Scientist: The site centres on a loop leucine that the nanobody surrounds with both CDR and framework residues. The target is a bacterial OmpA-like domain-containing protein: MYGIYFDTGQSVIKPESEAAMSEIAKLLKKEAGMKVNVVGHTDNVGGIDSNMKLSQARADAVVQALVGKYGIGANRLKAYGVGPLAPVASNDTEEGKAKNRRVELVKQ
The starting nanobody, numbered sequentially rather than by an antibody scheme, is: QVQLQESGGGLVQAGGSLRLSCAASGNIVSINTMGWYRQAPGKEREFVAAIKPDGATYYADSVKGRFTISRDNAKNTVYLQMNSLKPEDTAVYYCASLGLPYWGQGTQVTVSS

Folding the sequences together gives this model.
């Protein structure tokens, strides 16, 4: 599972995630039939409606990059946001929040 | 692989009520966050409601106070009680497991004025 990370309130892919993006693209090109869900997440700061929109925007940004920069077929990628509802780390620390501000790719 | 099957949709007059059900083929309702999304023609899919494993519930502002999400862990089923329905609630409603995303095929809700 690859993590693509974001700053608070942002849907711009951080530069340190470029290596992960490249590796994801290589996997998808190698496995030509593979379809993935692109799942956006937030930390627990803010309201549920705004976090649902933000997480969707994060997932959309990753799809746009995979399609536009890496040439992955759009029909292989389905994006959706789940807001803060599926955390991977505790939201009680900034370190955990940073891990939750992410997009994950999940094989269909 | 888990499958989600929605039921309970239909045609109802404004001000009316419907109860949607979502039966899961696997034992996931007690351990995953379950939710409802909806999509009206020509619009983006939007979040409606969710229930976490610990029982905490979340609602979109547009439905808060009118819709209630609940579950029956023994039946592996999630429910959406929709009261005071408005024409703008017309949409296909999808059940979802938010952790490993499983989606139902959707059930149509149409609210006539």
């Amino acid at each position: 599972m690859y993590g693509i990370y974001f700053d608070t309130g942002q849907s711009v892919i951080k530069p340190e995630s470029e290596a992960a993006m490249s590796e994801i693209a290589k996997l998808l090109k190698k496995e030509a039939g593979m379809k993935v869900n692109v799942v956006g997440h937030t930390d627990n700061v803010g309201g549920i409606d705004s976090n649902m929109k933000l997480s969707q925007a994060r997932a959309d940004a990753v799809v746009q990059a995979l399609v536009g920069k890496y040439g992955i077929g759009a029909n292989r990628l389905k994006a959706y946001g789940v807001g803060p509802l599926a955390p991977v780390a505790s939201n009680d620390t900034e370190e955990g929040k940073a891990k939750n501000r992410r997009v994950e790719l999940v094989k269909q | 692989q888990v499958q989600l099957q929605e039921s309970g949709g239909g045609l109802v007059q404004a001000g009316g009520s419907l109860r949607l059900s979502c039966a899961a083929s696997g034992n996931i309702v007690s351990i995953n966050t379950m939710g409802w999304y909806r999509q009206a023609p020509g619009k983006e899919r939007e979040f409606v409601a969710a229930i976490k494993p610990d029982g905490a519930t979340y609602y979109a502002d547009s439905v808060k106070g009118r819709f209630t999400i609940s579950r029956d862990n023994a039946k592996n089923t999630v429910y959406l009680q929709m009261n005071s329905l408005k024409p703008e609630d017309t949409a296909v409603y999808y059940c979802a497991s938010l952790g490993l995303p499983y989606w139902g095929q959707g059930t149509q809700v149409t609210v006539s004025s």
How do they meet?

Colleague: That leucine, the target's L85, touches the binder's T33, F47, Y58 and L98. The binder's F47 also rests on helical target residues I48 and M52, while its P101 and W103 lie against the target's strands. Every structure and binding outcome here is computed rather than measured.

Scientist: I'm worried K52Y with P101G might wreck binding. Should I be?

Colleague: Yes, binding is predicted to worsen. In CDR2, tyrosine meets the target's L85 more fully than lysine does. But in CDR3, glycine trades proline's packing against target N37, V39 and Y80 for a backbone hydrogen bond to N37. The binder's D61 also loses its hydrogen bond to target D49. Neither mutation can be blamed alone.

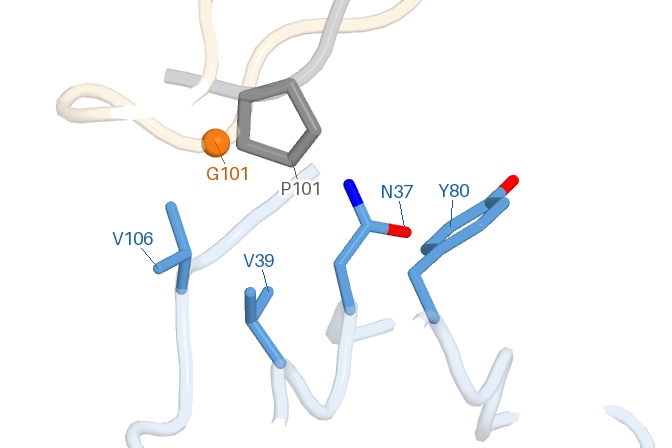
P101G beside target N37, V39 and Y80, with the old side chain gray, the new orange and target residues blue. Each close-up shows one of several predicted models, with close polar atoms joined by dashes; the text counts only contacts that most of the models share.

Scientist: Any binding benefit from T33I?

Colleague: None, it's a predicted liability. This CDR1 threonine hydrogen-bonds to the backbone of target L85. Isoleucine touches L85 and neighbouring A86 but has no hydroxyl, which probably explains the decline. The binder's L98 also slips off L85.

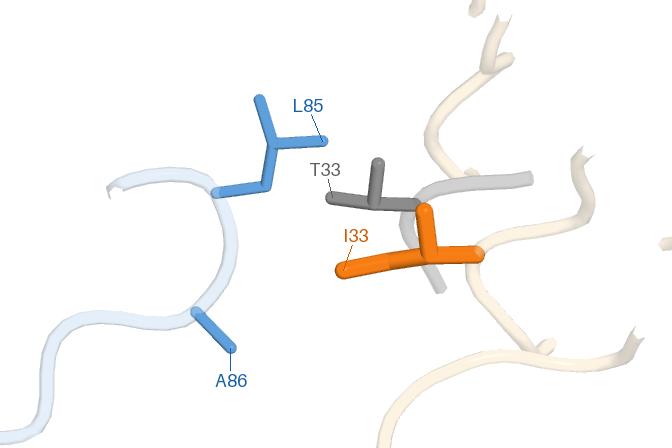
T33I beside target L85 and A86.

Scientist: Should G99T with P101K go into the affinity-maturation round?

Colleague: Yes, the pair seems to boost predicted binding, making this mutant the best design so far. Threonine only brushes target A86. Lysine gives up proline's contact with target Y80, but lies along V39 and V106, hydrogen-bonds through its backbone to N37 and forms a salt bridge with E104, despite the target's positive R102 nearby. The binder's W103 gains target V39 and V82. Lysine looks the likelier contributor, though the mutations arrive together.

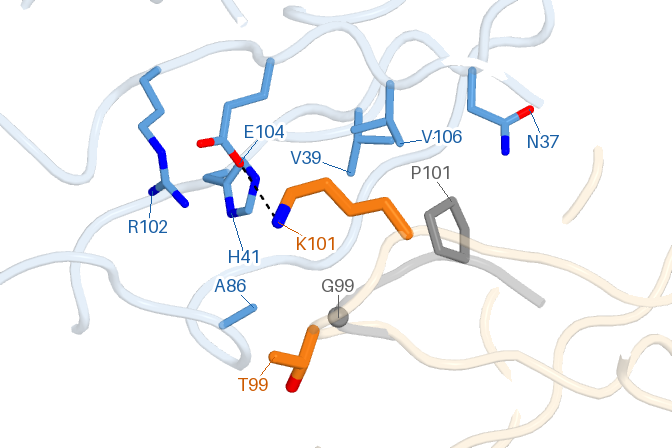
P101K and G99T with target N37, V39, A86, E104 and V106.

Scientist: Could T33S with Y59F damage binding?

Colleague: No, they seem to leave predicted binding alone, and aren't kept. Serine preserves the hydrogen bond to target L85, consistent with the hydroxyl being what matters. At CDR2 position 59, either ring merely skims target I48 and D49.

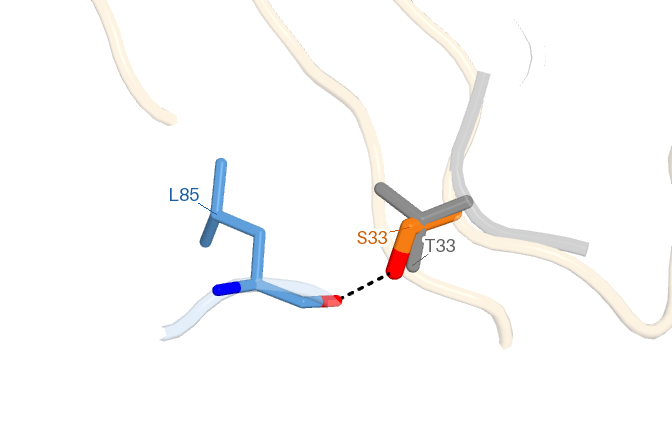
T33S beside target L85.

Scientist: Is anything gained from L98F with T99E?

Colleague: No, these CDR3 mutations are predicted to hurt. Phenylalanine meets target V82 and L85 as leucine does, and glutamate, like threonine, stays peripheral. However, L85 loses its hydrogen bond from the binder's T33 and its contact with F47. The larger ring or the new charge may disturb the fit.

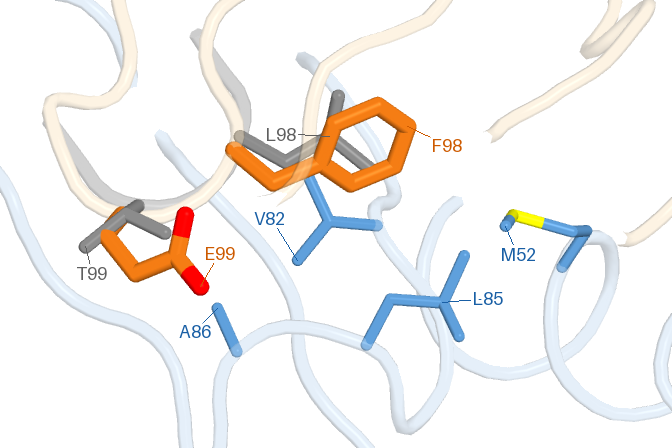
L98F and T99E with target V82, L85 and A86.

Scientist: Does K101Q belong in the maturation round?

Colleague: No, it's expected to undermine binding badly. Glutamine still touches target V39 and V106, but the N37 hydrogen bond and E104 salt bridge vanish, and the binder's W103 leaves V39 and V82. The whole local arrangement seems to loosen, so charge needn't be the cause.

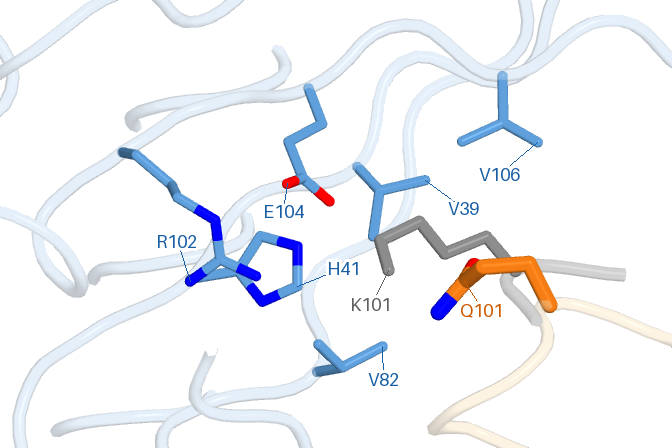
K101Q with target V39, E104 and V106.

Scientist: Should I worry about A50S with Y102N?

Colleague: Yes, modelled binding weakens. CDR2 position 50 only grazes target L85, and CDR3 position 102 only grazes target N37, before and after. The contacts don't explain the loss.

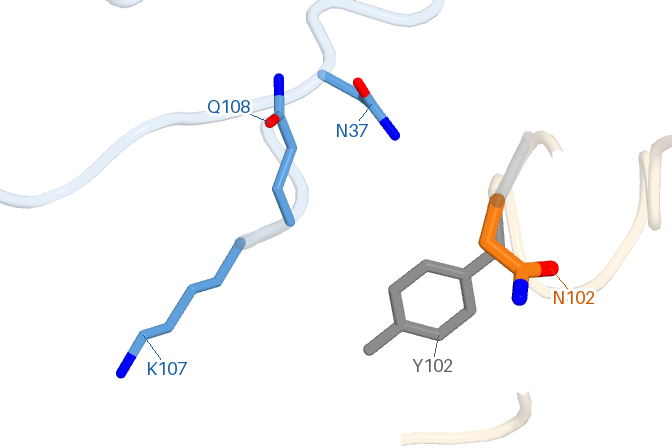
Y102N with target N37, K107 and Q108.

Scientist: Any benefit from Y58L with Y59S?

Colleague: No predicted benefit and no harm, so neither is adopted. Leucine covers target I48 and L85 as tyrosine does, suggesting this CDR2 position needs no ring. Serine remains marginal. The binder's T33 loses its hydrogen bond, apparently without net cost here.

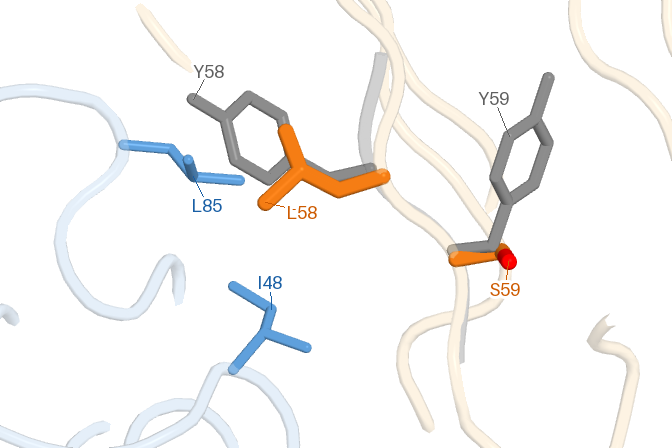
Y58L and Y59S with target I48 and L85.

Scientist: Would you advance I31R with Y58V?

Colleague: Yes, predicted binding improves, and both join the best design so far. Neither residue at CDR1 position 31 makes a lasting target contact. Valine keeps tyrosine's hydrophobic contact with target I48 but gives up L85. That doesn't account for the gain, and neither mutation earns separate credit.

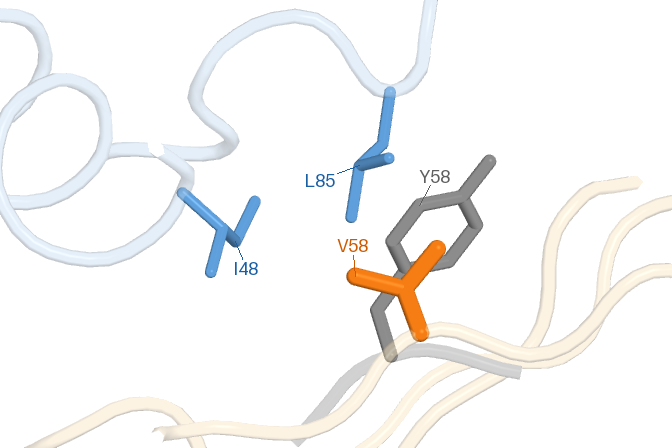
Y58V with target I48 and L85.

Scientist: Might K52F with K101E wreck binding?

Colleague: Yes, binding is predicted to worsen sharply, and the mutant has no reliable modelled placement. Beforehand, K52 skims target L85, while K101 pairs with target E104 and by now touches H41 too. Without trustworthy new contacts, I can't separate the added ring from the charge reversal.

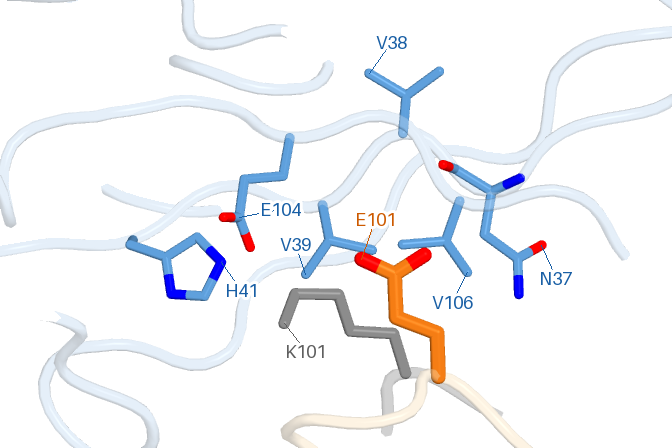
K101E with target V39, H41 and E104, the mutant laid onto the earlier design's pose.

Scientist: Do L98W and K101S together offer anything?

Colleague: Only a large predicted loss. Tryptophan retains leucine's contacts with target V82 and L85, but the binder's T33 loses its hydrogen bond. Serine keeps the N37 backbone bond and V106 contact, yet seems too short for target V39, H41 and E104. Either mutation could be responsible.

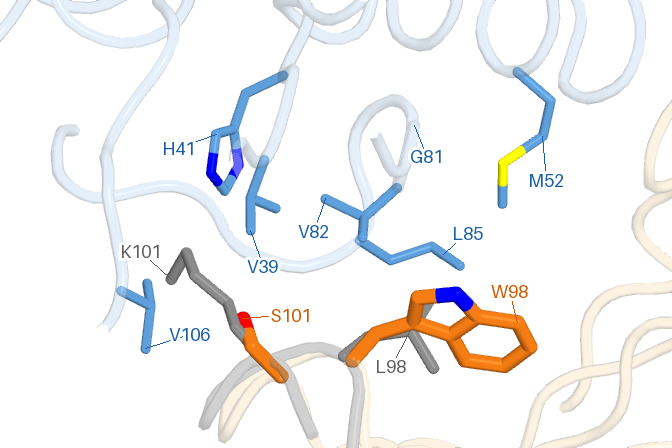
K101S and L98W with target V39, H41, V82, L85 and V106.

Scientist: Should K101I go forward?

Colleague: No, computed binding falls steeply. Isoleucine sits against target N37, V39 and Y80, much like the original proline, abandoning H41, E104, V106 and the backbone hydrogen bond. The binder's W103 again loses V39 and V82. Hydrophobic bulk alone appears insufficient here.

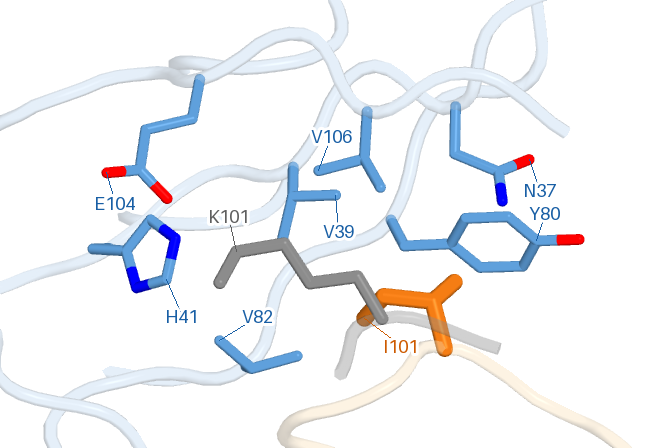
K101I with target N37, V39, Y80 and E104.

Scientist: Is R31I with K101P cause for concern?

Colleague: Yes, restoring these starting residues makes predicted binding far worse. Position 31 stays clear of the target either way. Proline, which has no backbone NH to donate, loses the N37 bond and retains only target V39. That points toward position 101, without isolating it.

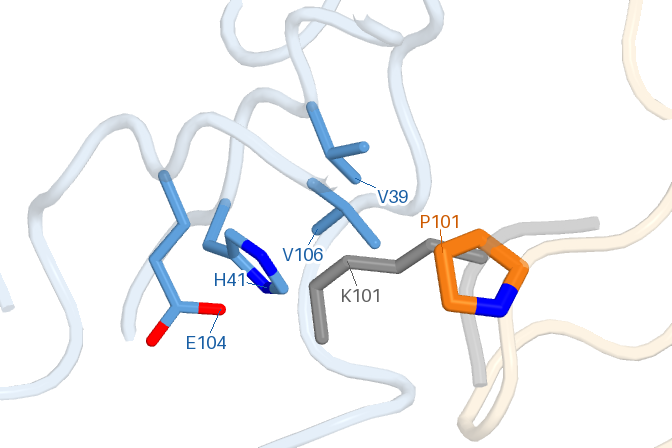
K101P with target V39, H41, E104 and V106.

Scientist: Any binding benefit from Y102Q?

Colleague: Yes, a predicted benefit, and this mutant becomes the best design so far. At this stage the binder's tyrosine hydrogen-bonds to the backbone of target K107, and glutamine does likewise. Its flexibility may ease that geometry, but the contacts show no clear reason.

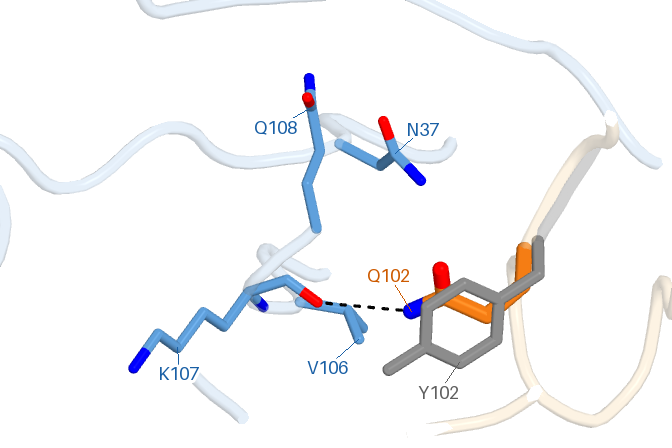
Y102Q with target N37, V106 and K107.

Scientist: Is L98N a candidate for maturation?

Colleague: No, it's expected to undermine binding severely, leaving no dependable docked structure. Leucine nestles against target V82 and L85. Asparagine is similar in size but polar, so it probably suits that greasy patch poorly.

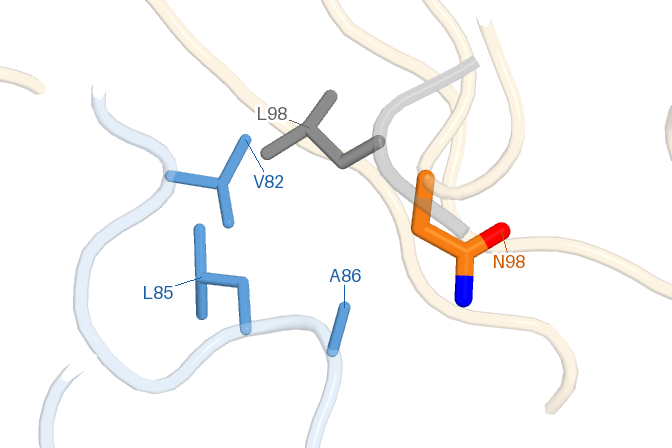
L98N with target V82, L85 and A86, the mutant laid onto the earlier design's pose.

Scientist: I'm uneasy about K52R with L100P. Should I be?

Colleague: Yes, predicted binding drops greatly, and the mutant's placement is uncertain. The original residues only brush the target, K52 at L85 and L100 at V106. Proline might distort CDR3, but arginine can't be excluded, since every mutant altering position 52 fares worse, always alongside another mutation.

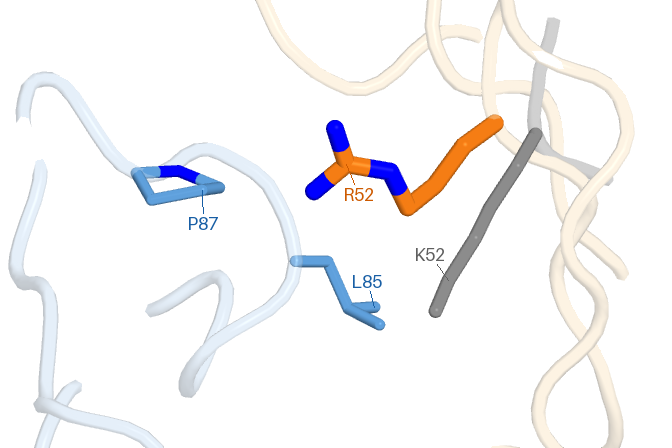
K52R with target L85 and P87.

Scientist: Any benefit from K101E alone?

Colleague: Neither benefit nor harm is predicted, so lysine stays. Glutamate replaces the salt bridge with a like charge near target E104, yet keeps the N37 backbone bond and the V39 and V106 contacts, and hydrogen-bonds to H41. Positive charge therefore looks dispensable here. The earlier collapse with K52F may reflect that phenylalanine, although that mutant also lacks Y102Q.

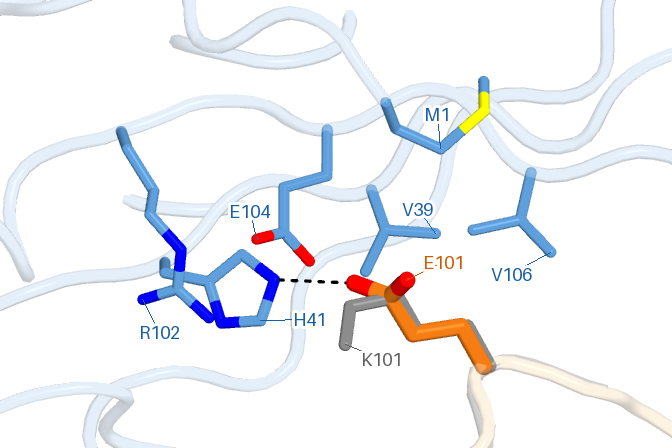
K101E with target V39, H41, R102, E104 and V106.

Scientist: Which design comes out best overall?

Colleague: The one carrying I31R, Y58V, G99T, P101K and Y102Q, with a confidently modelled interface and far better predicted binding than the start: QVQLQESGGGLVQAGGSLRLSCAASGNIVSRNTMGWYRQAPGKEREFVAAIKPDGATVYADSVKGRFTISRDNAKNTVYLQMNSLKPEDTAVYYCASLTLKQWGQGTQVTVSS

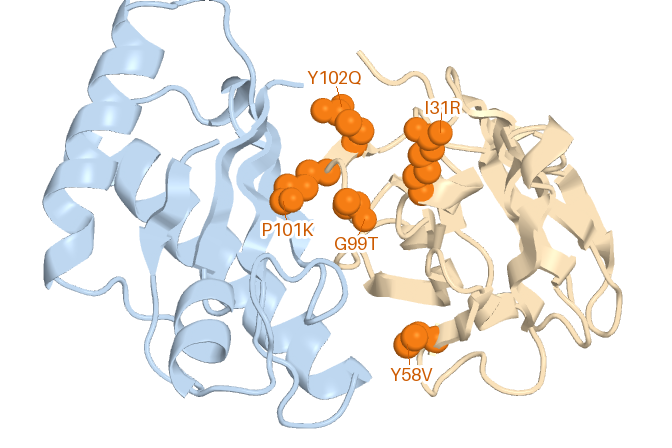
The final complex, with the target pale blue, the binder pale orange and side chains differing from the start as orange spheres.

Scientist: What does this target want from a binder?

Colleague: The predictions favor hydrophobic cover for its I48, M52, V82 and L85, supplied by the binder's F47, a compact residue at 58 and leucine at 98. They favor a small hydroxyl residue at binder position 33 and glutamine at 102, each bonding to target backbone. The binder's framework Y37, D61 and W103 also contribute contacts, though none is varied.

At binder position 101, they favor a long side chain that spans target V39 and V106 and reaches H41, with the backbone bonded to N37. Lysine and glutamate both manage that, but glutamine doesn't, so length is no guarantee. Avoid isoleucine or glutamine there, isoleucine at 33 and asparagine at 98. Proline at 100 or 101, serine at 101, aromatics at 98 and replacements at 52 are also suspect, though their losses all come in paired mutations.